The target was the J-type co-chaperone Jac1 from Schizosaccharomyces pombe mitochondria.

Target sequence: FHSSSCQSEAKNFYKQFEGDISDPPPKGPFDIDLGALKSSYLRKMKTLHPDVAQGKDAALAQRDSAELSKAYNTLKAPLTRAEYILQLQGINPVSEDISNSDPEFLMEIMDVHENISASRDSPEKLLQLSQENQGRKVQEINEIRKAMESSNWDSALLYVNRLRYWNTIDKILHDL

Starting nanobody, numbered sequentially along its chain: EVQLVESGGGLVQPGGSLTLSCAASGFTFSSNTLAWYRQAPGKKRELVAGITSGGSTVYMDSVKGRFTISRDNAKNSVYLQMNSLRAEDTAVYYCATRTWGSYTYMDVWGQGTLVTVSS

All structures and binding effects were computed rather than measured.

In the first trial, changing the binder's T to H at position 33 moved predicted affinity downward. In this CDR1 position, histidine kept threonine's contact with target M107 and its hydrogen bond to target D111. However, binder A35, V58 and Y103 each lost a contact, suggesting that the ring disturbed the wider fit. The starting design remained the incumbent.

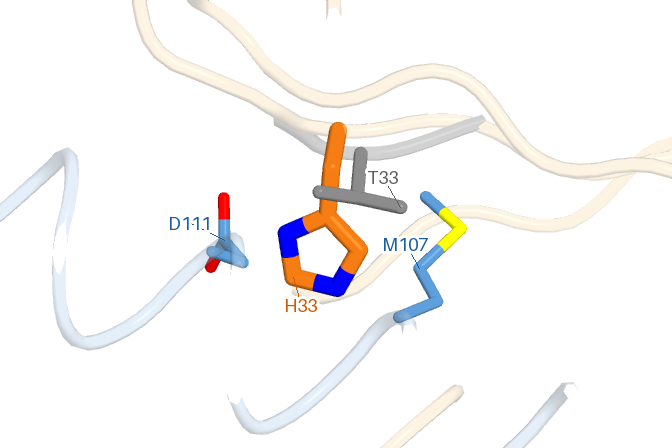
T to H at position 33, with the old side chain gray, the new one orange, and target M107 and D111 blue. Only one of the repeated predictions is pictured each time, with dashes for its possible hydrogen bonds; only those that persist from model to model count as bonds in the text.

The next trial combined N to R at position 32, T to W at 33 and S to K at 102, which left modelled binding about the same and were not retained. Binder R32 formed a salt bridge with target E132, and W33 hydrogen-bonded to target E108. Binder R98 lost its salt bridge to target D111, possibly offsetting those gains.

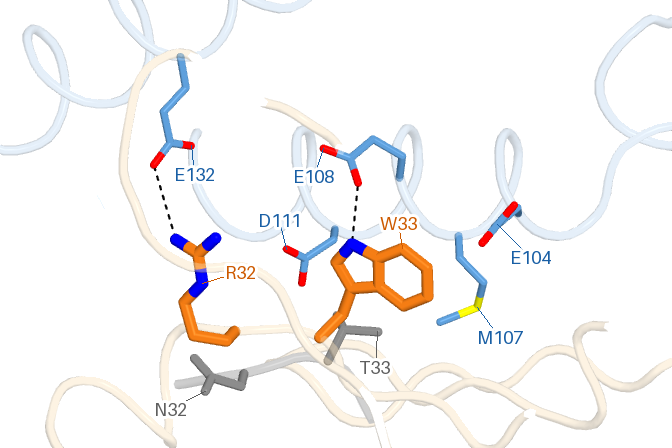
T to W at position 33 and N to R at 32, with target M107, E108, D111 and E132.

Changing T to V at position 33 neither helped nor hurt predicted binding, and the incumbent stayed. Lacking a hydroxyl, valine lost the hydrogen bond to target D111 but still lay against it and M107. Binder S53 gained hydrogen bonds to that aspartate, perhaps compensating.

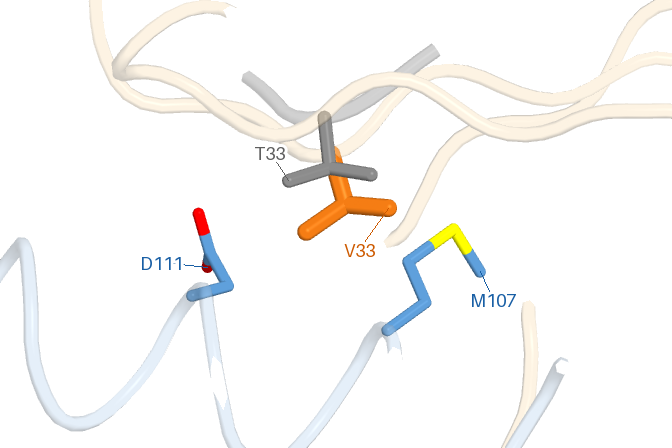
T to V at position 33, with target M107 and D111.

With T to Y at position 33, G to S at 101 and Y to Q at 103, the binder was predicted to slightly outbind the incumbent, and replaced it. The pose shifted, and the new tyrosine spread across target M107, E108 and D111. Binder S31 and S53 gained hydrogen bonds to target N115 and D111, respectively, while CDR3 positions 101 and 103 lost steady contact. No single change could be credited.

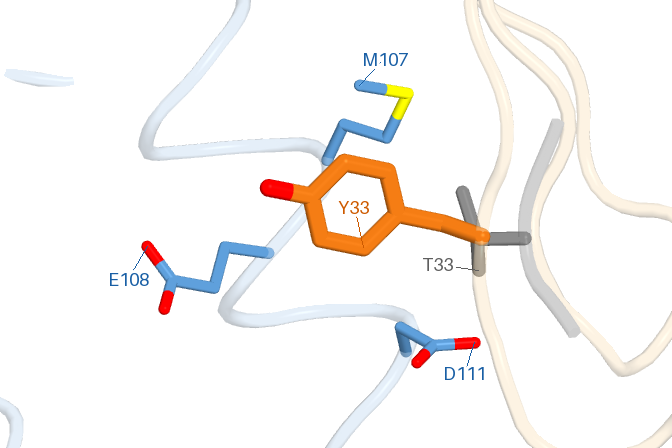
T to Y at position 33, with target M107, E108 and D111.

A variant reverting S to G at position 101 and Q to Y at 103 bound worse in the model and was dropped. Binder Y103 again met target G135 and R136, and position 101 had no steady partner either way, so the contacts offered little explanation. Since only Y33 now distinguished this binder from the start, it apparently could not supply the earlier gain alone.

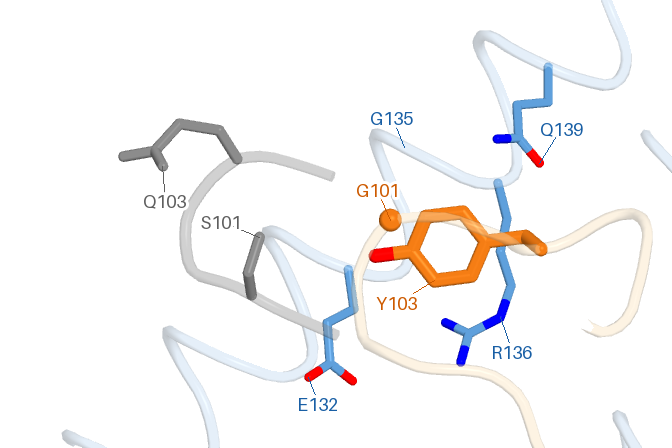
Q to Y at position 103 and S to G at 101, with the old binder overlaid on the new pose beside target E132, G135, R136 and Q139.

Under Y to A at position 33, G to K at 54 and S to H at 56, predicted affinity fell sharply, and the incumbent stood. Alanine touched target D111 but no longer reached M107 or E108. In CDR2, binder H56 kept a hydrogen bond to target E114, whereas K54 lost the one glycine's backbone had made. Either the missing ring or the altered loop could have been responsible.

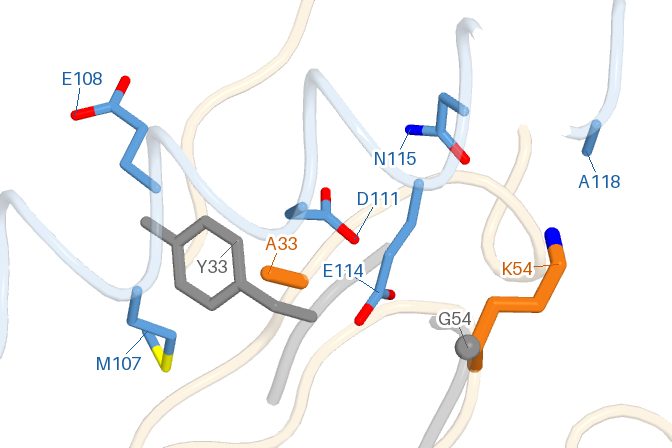
Y to A at position 33 and G to K at 54, with target M107, E108, D111 and E114.

Together, T to V at position 99, S to K at 102 and Q to Y at 103 strengthened the modelled interface, giving a new incumbent. None of the replaced residues had steadily touched the target, nor did V99. Binder K102 now rested against target Q131 and made a backbone-to-backbone hydrogen bond with E132, while binder Y103 met target Q131 and Q134. This broader CDR3 footprint plausibly explained the gain.

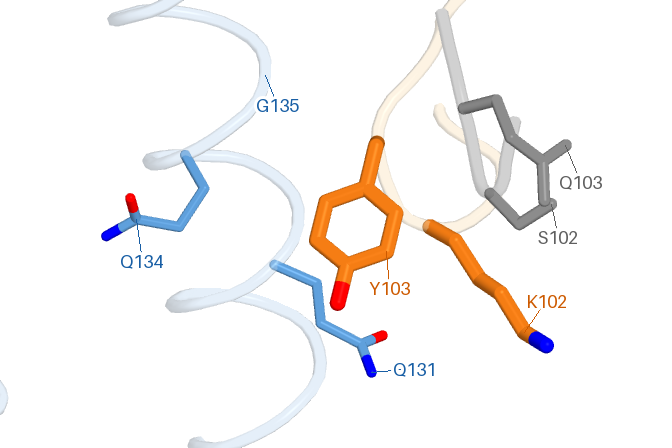
Q to Y at position 103 and S to K at 102, with target Q131, Q134 and G135.

Binding was next evaluated for S to D at position 30, S to R at 31 and Y to W at 33, which made little predicted difference and were set aside. Binder W33 added a hydrogen bond to target E108. Position 31 traded a backbone hydrogen bond to target N115 for a bond to Q128, and position 30 remained unengaged.

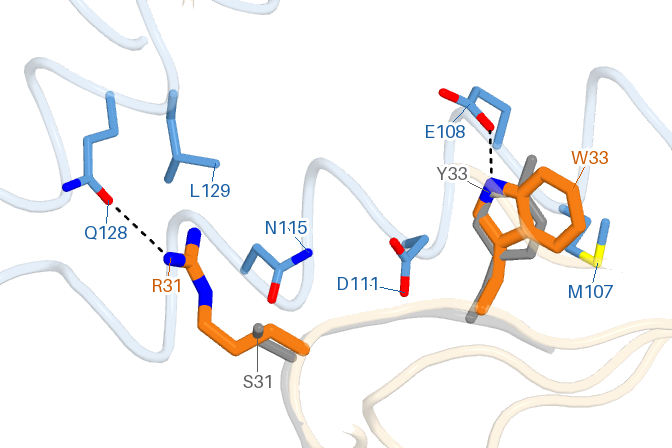
Y to W at position 33 and S to R at 31, with target M107, E108, D111, N115 and Q128.

With S to G at position 101 and D to H at 107, the binder was expected to underperform the incumbent, which stayed. The histidine only grazed target E104, and binder K102 lost its backbone bond to target E132. Glycine may have loosened CDR3, consistent with the earlier reversion, although neither trial isolated it.

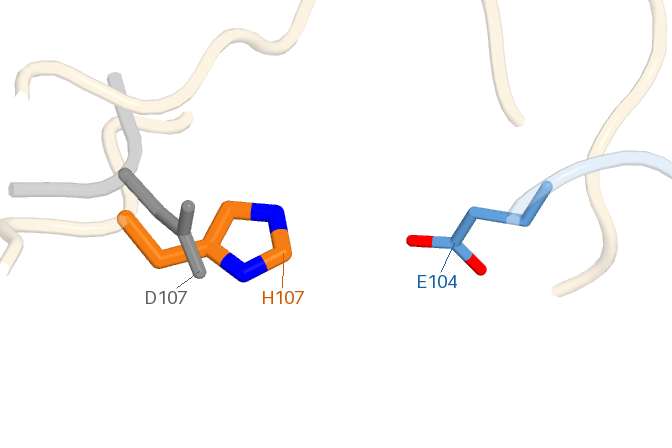
D to H at position 107, with target E104.

The variant with N to W at position 32 bound slightly worse in the model and was discarded. Asparagine had only brushed target D111, whereas tryptophan contacted D111, N115 and L129 and hydrogen-bonded to E132. Binder S31 lost its backbone bond to target N115, hinting that accommodating the large ring cost more than its contacts returned.

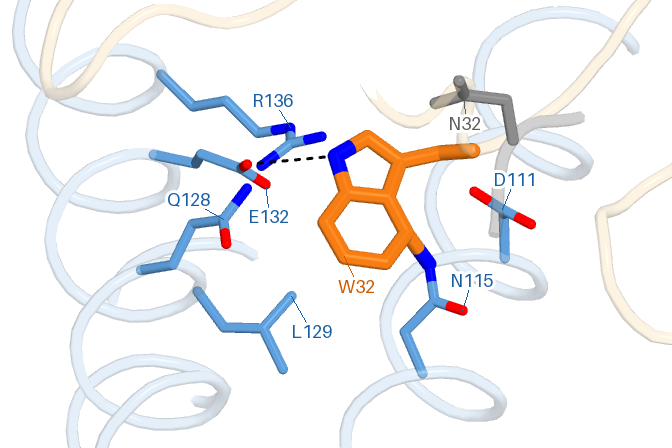
N to W at position 32, with target D111, N115, L129 and E132.

Under N to R at position 32 and Y to W at 33, predicted affinity edged upward, and this variant became the incumbent. Arginine formed a salt bridge with target E132. Tryptophan preserved tyrosine's contacts with target M107 and D111 and added a hydrogen bond to E108. A positive charge and an indole NH both suit acidic partners, though this pair had brought no net gain in the second trial's different background.

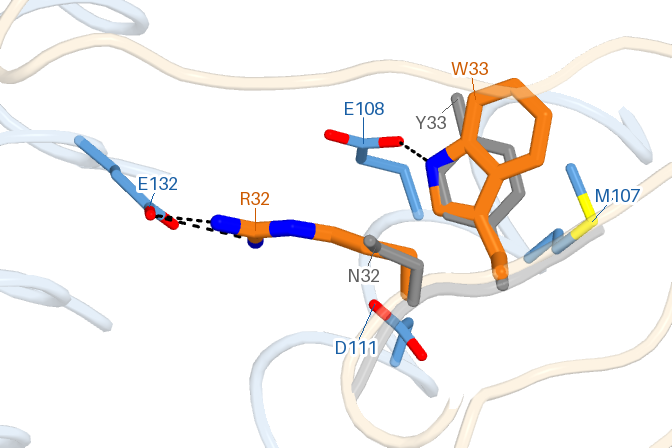
Y to W at position 33 and N to R at 32, with target M107, E108, D111 and E132.

Changing S to E at position 31, V to I at 99 and S to T at 101 left computed binding about level, so the incumbent remained. Glutamate exchanged serine's backbone bond to target N115 for a salt bridge with K125, seemingly an even trade. Binder positions 99 and 101 still lacked steady partners.

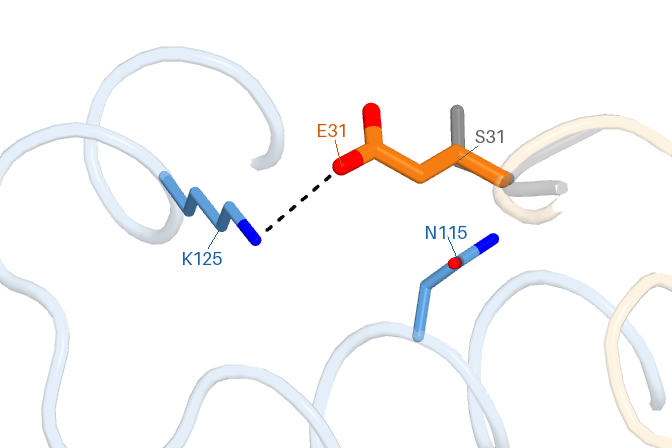
S to E at position 31, with target N115 and K125.

A trial of R to Y at position 32, L to M at 34 and A to S at 35 hurt predicted binding and was not carried forward. Tyrosine gave up the salt bridge to target E132 without finding another partner. Polar serine scarcely reached target M107, against which alanine had nestled, and position 34 remained marginal. Either loss could have mattered, as could that of binder S31's bond to target N115.

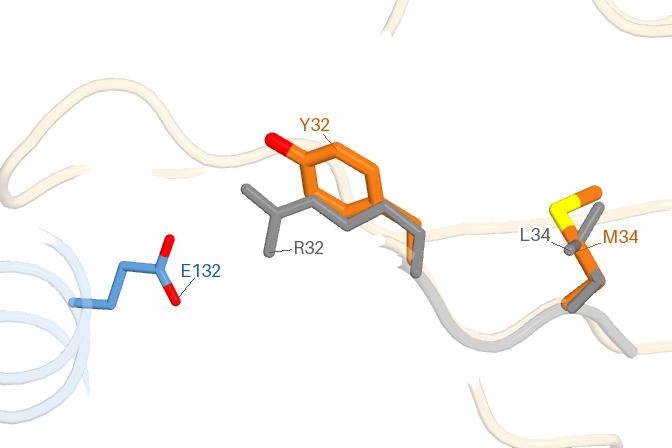
R to Y at position 32 and L to M at 34, with target E132.

With S to E at position 31, R to N at 32 and W to Y at 33, the binder was predicted to fall slightly short of the incumbent. Glutamate again paired with target K125, but apparently could not make up for the lost bonds to target N115, E132 and E108.

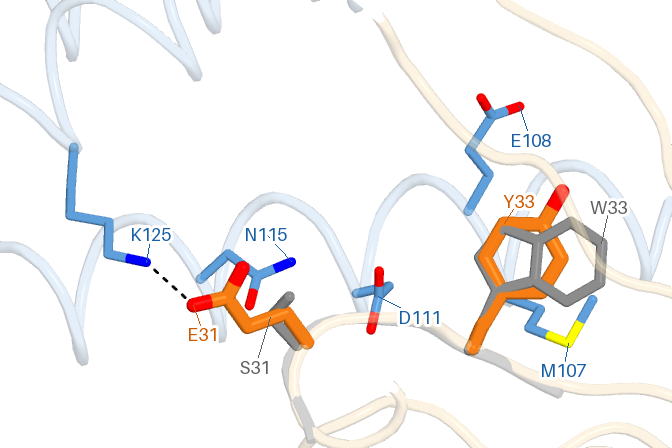
W to Y at position 33 and S to E at 31, with target M107, E108, D111, N115 and K125.

The best design was therefore the eleventh trial's, predicted to bind far better than the start, with a confidently modelled interface. It carried R32, W33, V99, S101 and K102, with position 103 back at its original tyrosine.

Final sequence: EVQLVESGGGLVQPGGSLTLSCAASGFTFSSRWLAWYRQAPGKKRELVAGITSGGSTVYMDSVKGRFTISRDNAKNSVYLQMNSLRAEDTAVYYCATRVWSKYTYMDVWGQGTLVTVSS

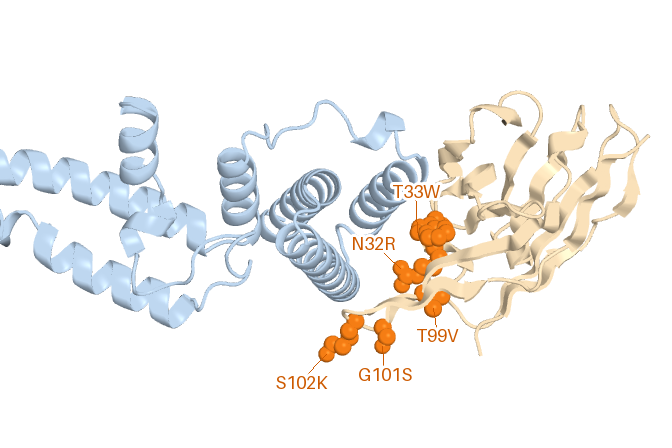
The final complex, with the target pale blue, the binder pale orange, and side chains that differ from the start as orange spheres.

Against this acidic, helical surface, the predictions favored hydrogen-bond donors and positive charges surrounding a nonpolar patch at target M107 and M110. In CDR1, that meant arginine at 32 for target E132, together with tryptophan at 33 for target M107, E108 and D111, and alanine at 35 beside that methionine. In CDR2, small residues at 52, 53, 54 and 56 supplied hydrogen bonds to target D111, E114 and N115. In CDR3, the favored combination placed lysine at 102 and tyrosine at 103 against target Q131, with serine or threonine at 101. Binder Y37, L47, V58, R98, W100 and Y105 also carried contacts but were never varied.

The predictions disfavored histidine at binder position 33 and, slightly, tryptophan at 32. On evidence from combined changes only, they also argued against glycine at 101, alanine at 33 alongside bulkier residues at 54 and 56, and tyrosine at 32 alongside methionine at 34 and serine at 35.